# Fitting a nanobody to a GIY-YIG domain-containing protein

An exposed β-strand poses a mixed chemical problem: its backbone offers hydrogen bonds that demand precise geometry, while the surrounding side chains need both nonpolar cover and polar partners. On this target, a GIY-YIG domain-containing protein, the strand carries tyrosines and lies beside helices and an acidic C-terminus.

Target sequence: MNYTYILRCADGSLYCGWTNHLDKRIEAHNLGKGAKYTKGRRPVTLAYYEEFTTREEAMKREAAIKRLSRQEKLKLID

Starting nanobody: EVQLLESGGGEVQPGGSLRLSCAASGFTFSERVMSWYRQAPGKQREWVSTINSDGSANYAESVKGRFTISRDNAKNTLYLQMSSLRAEDTAVYYCAKSPASTSTLKLKDRFIRYWGQGTLVTVKP

Folding the sequences together gives this model.
Amino acid sequence: MNYTYILRCADGSLYCGWTNHLDKRIEAHNLGKGAKYTKGRRPVTLAYYEEFTTREEAMKREAAIKRLSRQEKLKLID
Amino acid sequence: EVQLLESGGGEVQPGGSLRLSCAASGFTFSERVMSWYRQAPGKQREWVSTINSDGSANYAESVKGRFTISRDNAKNTLYLQMSSLRAEDTAVYYCAKSPASTSTLKLKDRFIRYWGQGTLVTVKP
């Protein structure tokens, strides 16, 4: 299973990514091994995710979410 | 603010039935995945059931065939119909707002931000 996700960072910013291992990926972000953006904005928490059977779907959705404004991303989180 | 309030718990004999309710507010209930969890005395909280926005549902193997999750989007209310209750079903039952738009999986409780306060179900031995 593949996941597209949004993290809430410590500074209130939102980070979007994809993974095939959601819990391990969130832990990697919090250990500073996830992404440059999140390394300085730890701790991060899971705000939102979607499931896909293929990585291509998850990657396509990640690209789509990254194009959204902050307010549009907040509507996904609700 | 997100609020979840469970009700409907109580004492029941083995083989009996109960219906739990969860009143939800502070978010767009009809668009969100909702779940039930439970915590027996001295044990970790465990996933029971999840219902997607389209009404499709998944269940823990231990409750499959005995419990039915449902939702009433007009009333912003989540339900759990429990039947054929057993002593091992004794627990505090929690309503949870999932951070997923669609889920086929049990989500570990550490990924849930919003919980109700719980309603106690006691199945007498």

All structures and binding effects here are computed, not measured. Numbering is sequential along each chain rather than by an antibody scheme.

The nanobody's CDR3 runs along the target strand from L46 to E51 and reaches helix residues D23 and I26, while CDR1 meets the target's terminal D78. Every replacement is in the nanobody, and each design is built on and compared with the baseline, the best design so far.

## E31S, L105R and F111Y

E31 in CDR1 has no stable partner. In CDR3, L105 rests against target Y3, and F111 against target D23, I26 and L46. With serine, arginine and tyrosine in their places, the design is predicted to bind better and becomes the baseline.

Y111 keeps the ring's packing and adds a hydrogen bond to target D23, R105 hydrogen-bonds to target Y3, and S31 stays free. Nanobody S103 loses its hydrogen bonds and R110 its salt bridge. Tyrosine seems well suited to a nonpolar patch edged by a carboxylate, but no single replacement can take the credit.

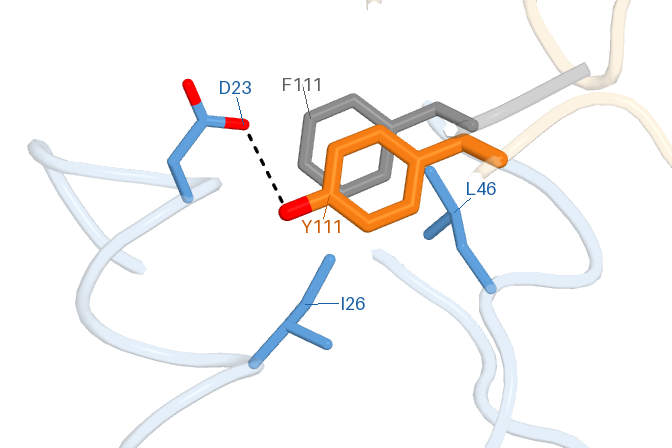
F111Y is shown with the old side chain in gray, the new one in orange, and target D23, I26 and L46 in blue. Only one of the repeated predictions is pictured each time, with dashes for its possible hydrogen bonds; some don't hold up in repeat predictions, and the text doesn't count them.

## T28Y, S103V and K108A

T28 in CDR1 grazes target D78. In CDR3, S103 brushes target Y49 and E51, and K108 forms a salt bridge with target D23. When all three are replaced, the modelled interface deteriorates, and the baseline stands.

No reliable pose emerges. The lost charge or the bulk of tyrosine could be responsible.

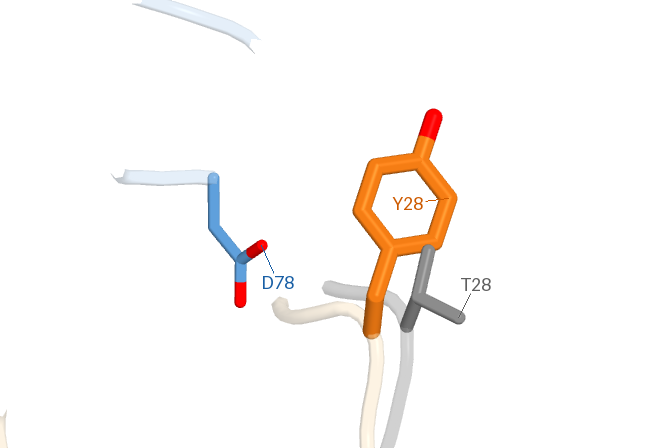
T28Y is shown beside target D78.

## R32K, P99S and S103I

R32 in CDR1 lies against target D78 and hydrogen-bonds to the backbone of L76. P99 in CDR3 sits on target L46 and Y49, pairing with the latter backbone to backbone, while S103 makes only glancing contact. This design is predicted to bind far worse and is dropped.

Its placement is uncertain. Disturbing the terminal and strand contacts together is a plausible cause.

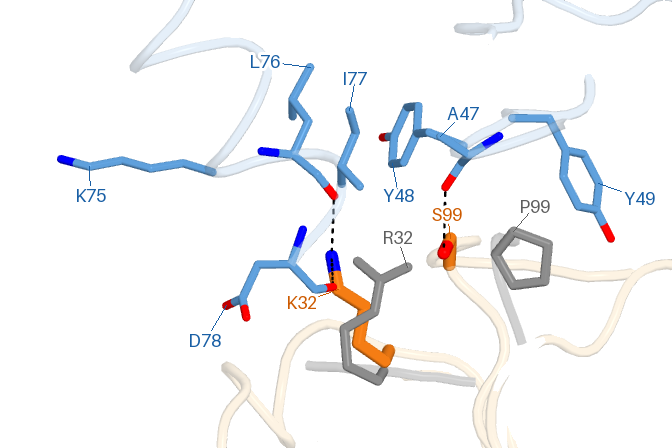
R32K and P99S are shown with target A47 to Y49 and K75 to D78.

## P99F

Here P99 alone changes, putting phenylalanine where proline meets target L46 and Y49. The modelled interface deteriorates sharply, so proline stays.

There is no dependable structure to inspect, but nonpolar character appears insufficient. Proline's compact ring restricts the backbone and may hold it in shape for strand pairing.

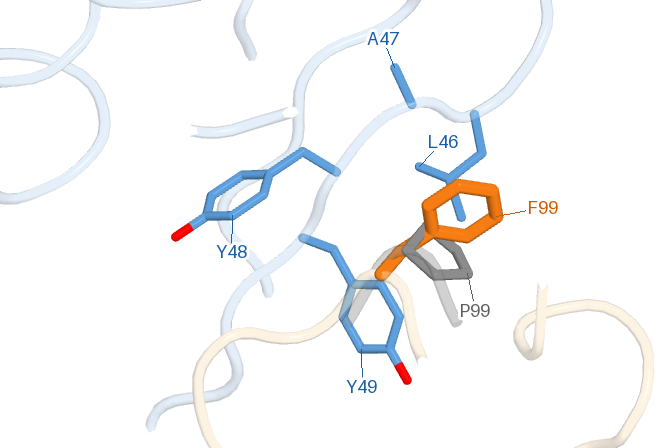
P99F is shown against target L46, A47, Y48 and Y49.

## S103G

Glycine removes the side chain of S103, which only skims target Y49 and E51. The design is predicted to bind better, and S103G joins the baseline.

G103 makes no lasting contact, and nanobody K108 loses its packing against target D23, so the contacts do not explain the gain. Glycine may let the loop turn with less strain.

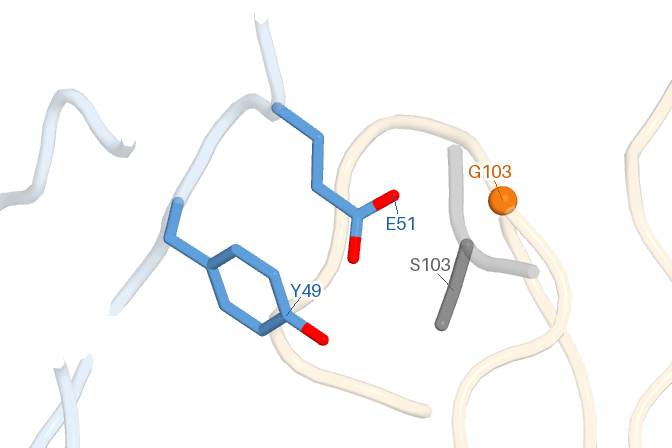
S103G is shown near target Y49 and E51.

## K97N, S101Y and R105M

In CDR3, K97 hydrogen-bonds to the target backbone at I77 and D78, S101 lies against target Y48 and bonds to the backbone of Y49, and R105 bonds to target Y3. Replacing them gives a design predicted to bind much worse, and none is kept.

The pose is unresolved. Asparagine may fall short of the terminus, or tyrosine may crowd the strand pairing, but these effects cannot be separated from that of methionine.

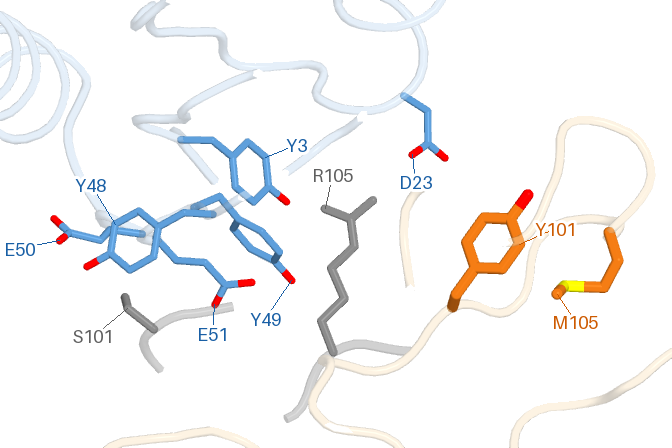
S101Y and R105M are laid onto the earlier pose, with target Y3, D23 and Y48 to E51.

## R32K

R32 hydrogen-bonds to the target backbone at K75 and L76 and forms a salt bridge with D78. With lysine, which preserves the charge, the modelled interface deteriorates. The baseline keeps arginine.

K32 still lies against target D78 and bonds to its backbone, but no longer holds K75 or L76. The salt bridge passes to nanobody K97, and nanobody T28 loses its bonds to the terminus. Arginine's broad guanidinium group probably spans the helix end and the acid in a way that a single amine cannot.

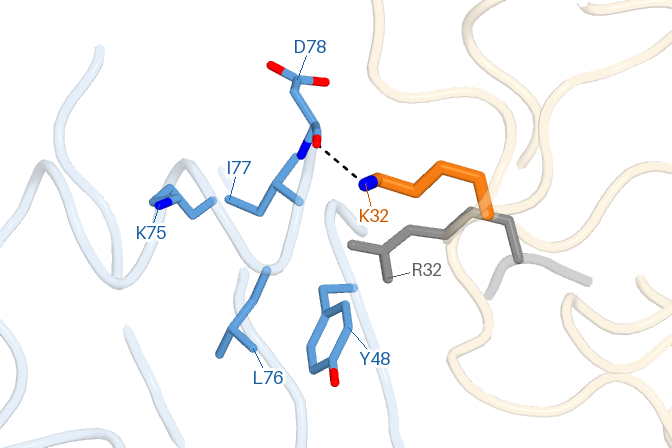
R32K is shown with target Y48 and K75 to D78.

## R105L

R105, hydrogen-bonded to target Y3, reverts to the original leucine. Predicted binding is essentially unchanged, and the baseline retains arginine.

L105 nestles against target Y3 and Y49, and its backbone bonds to target E51. Nonpolar packing seems to compensate for the lost polar contact, suggesting that L105R is not the main source of the first design's gain.

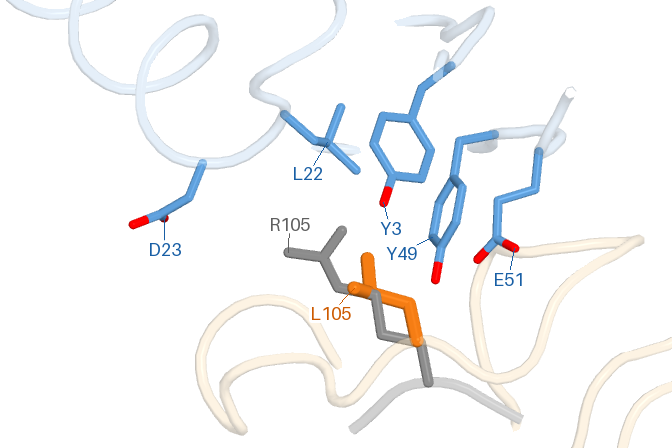
R105L is shown among target Y3, L22, D23, Y49 and E51.

## G26K

G26 in CDR1, at the fringe of target D78, becomes lysine. The modelled interface is about as good as before, and the replacement is not carried forward.

K26 finds no stable partner. Nanobody F27 and T28 lose contact with target D78, while R32 gains a bond to its backbone. A positive charge merely near the acid appears to add little.

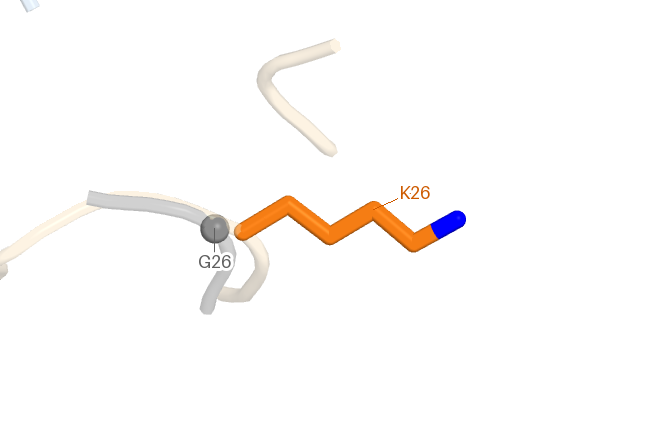
G26K is shown with no target residue close enough to draw.

## T102E, R105L and R113E

In CDR3, T102 has no regular partner, R105 bonds to target Y3, and R113 lies against target R8 despite their like charges. The triple replacement is predicted to bind far worse and is set aside.

No trustworthy pose shows whether E113 pairs with that arginine. Since R105L alone is neutral, suspicion falls on the glutamates. E102, for instance, could be repelled by the target strand's E50 and E51.

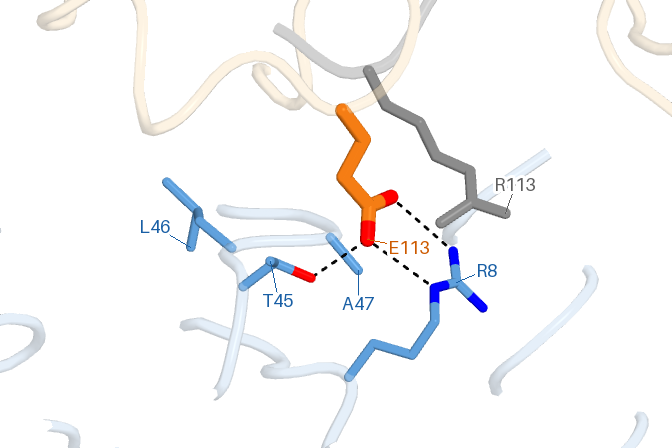
R113E is shown with target R8, T45, L46 and A47.

## R110E

R110 in CDR3 starts out paired with target D23 but has no persistent contact in the baseline. When its charge is reversed, the modelled interface improves, and R110E is carried forward.

E110 does not engage the target either. Instead, nanobody R105 takes over the salt bridge to target D23 from K108 and gains packing against target L22. The benefit is probably indirect, with the altered charge rearranging the loop's basic side chains.

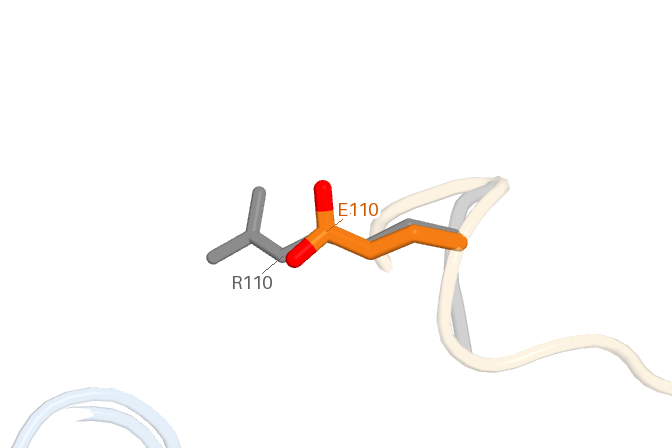
R110E is shown without any target residue in drawing range.

## V33A

V33 in CDR1, which makes no consistent contact with the target, is trimmed to alanine. The design is predicted to bind far worse, so valine remains.

A33 is likewise out of contact, and nanobody S101 loses a hydrogen bond to the backbone of target Y49. That hardly explains so large an effect. Valine may support the binding loops from within the nanobody.

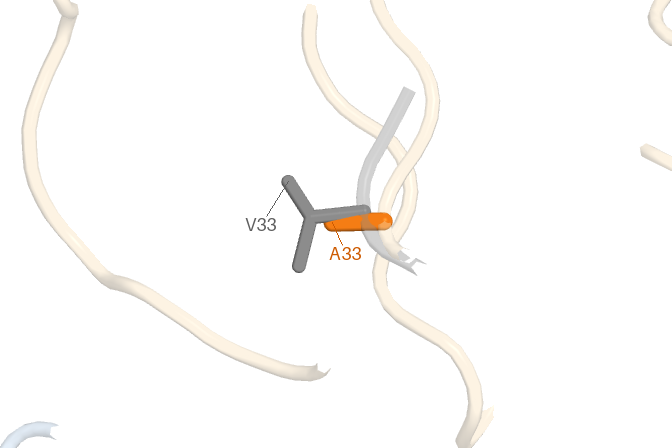
V33A is shown with no target residue near enough to include.

## R32I, G103D and L107W

R32 holds target L76 and D78, G103 just reaches target E51, and L107 in CDR3 leans on target Y49. With these replacements the modelled interface deteriorates severely, leaving the baseline as it is.

The nanobody cannot be placed with confidence, and each change is suspect. Isoleucine lacks arginine's polar group, aspartate brings an acid near another, and tryptophan may be too large.

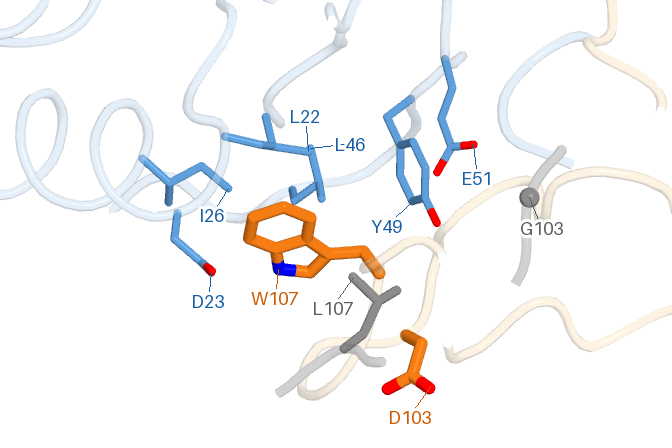
L107W and G103D are shown with target L22, D23, I26, L46, Y49 and E51.

## S101V, Y111R and R113L

S101 pairs with target Y49, Y111 covers target D23, I26 and L46, and R113 adjoins target R8. This combination is predicted to bind much worse and is discarded.

Its contacts cannot be read reliably. Any relief of repulsion at position 113 may be outweighed by losing the small serine or the aromatic ring.

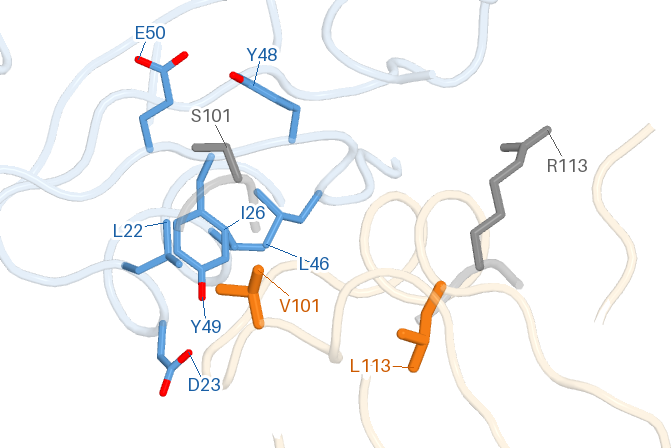
S101V and R113L are laid onto the earlier pose, with target L22, D23, I26, L46 and Y48 to E50.

## T104L

Leucine replaces T104, a CDR3 residue now without a settled partner. Predicted binding stays about level, and the baseline keeps threonine.

L104 only grazes target E51, while nanobody S101 trades a hydrogen bond to target Y49 for one to Y48. The added nonpolar surface apparently finds little to cover.

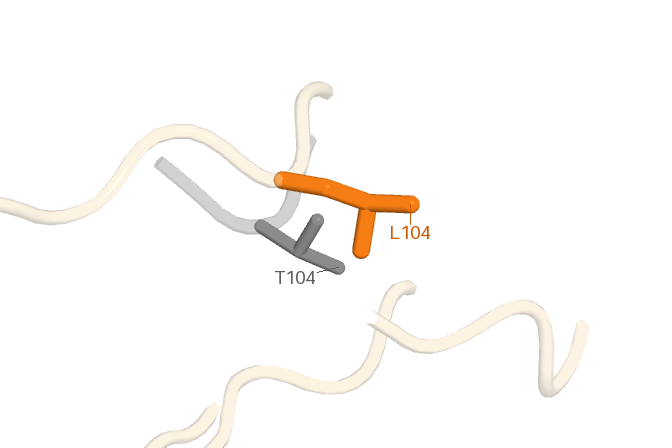
T104L is shown with no target residue close enough to appear.

## P99G

Glycine takes the place of P99, which contacts target L46 and Y49. The modelled interface deteriorates greatly, and proline is retained.

No convincing pose results. Glycine removes both packing and backbone restraint. Taken with phenylalanine, and less directly serine, this suggests that the position depends on proline's particular shape.

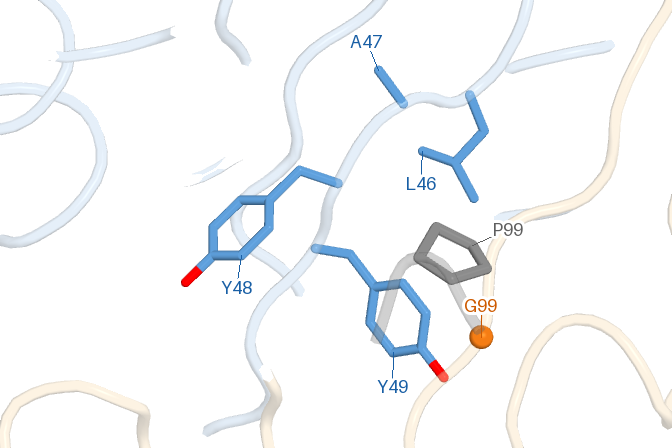
P99G is shown beside target L46 to Y49.

## R105Q

R105 now lies across target Y3, L22 and Y49 and forms a salt bridge with D23. With glutamine there, the design is predicted to bind worse, so arginine stays.

Q105 makes only marginal contact with target E51, although nanobody K108 regains the salt bridge to target D23. Glutamine probably supplies neither arginine's reach and charge nor the nonpolar packing that leucine offers in the earlier baseline.

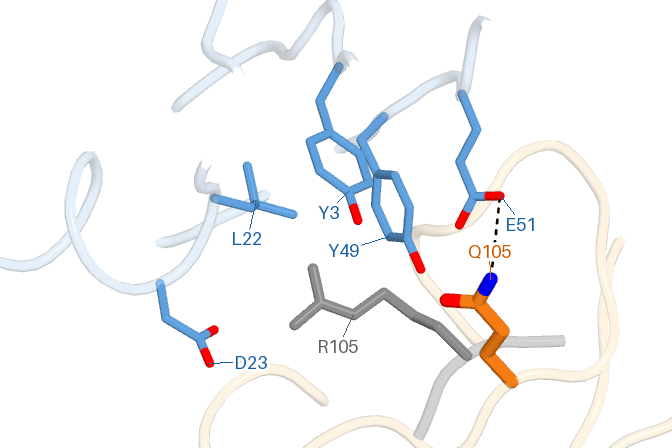
R105Q is shown among target Y3, L22, D23, Y49 and E51.

## E31S, S103G, L105R, R110E and F111Y together

The best design carries these five replacements. It is predicted to bind far better than the starting nanobody, with moderate confidence in the modelled interface.

Final sequence: EVQLLESGGGEVQPGGSLRLSCAASGFTFSSRVMSWYRQAPGKQREWVSTINSDGSANYAESVKGRFTISRDNAKNTLYLQMSSLRAEDTAVYYCAKSPASTGTRKLKDEYIRYWGQGTLVTVKP

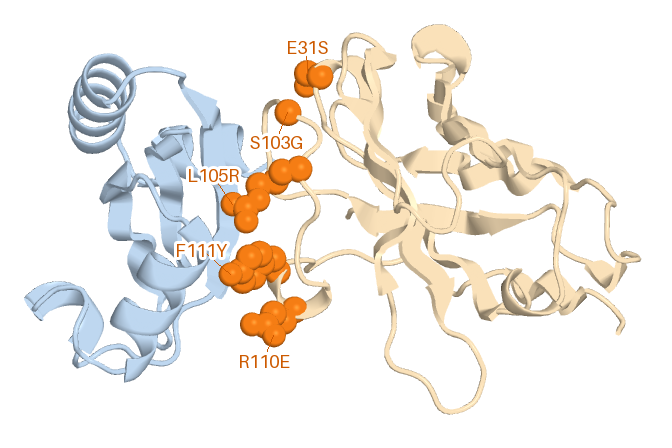
The whole complex is shown with the target in pale blue, the nanobody in pale orange and the replaced side chains as orange spheres.

The predictions favor a CDR3 that pairs with the backbone of target Y49 through proline at 99 and a small polar serine at 101, with A100 and L107 adding packing. Toward the target's D23 helix, they favor tyrosine at 111 and arginine at 105, each combining packing with a polar bond. Leucine does as well at 105 before R110E, and S101, L107 and Y111 are varied only in combinations. At the target's C-terminus, arginine is preferred to lysine at nanobody position 32, with T28 and K97 adding hydrogen bonds.

Away from direct contact, the predictions favor valine at 33, glycine at 103 and glutamate at 110, probably for their effects on loop shape. They argue against replacing P99, trimming V33 or putting glutamine at 105, and they give no reward for lysine at 26 or leucine at 104, where the added side chain finds no real partner.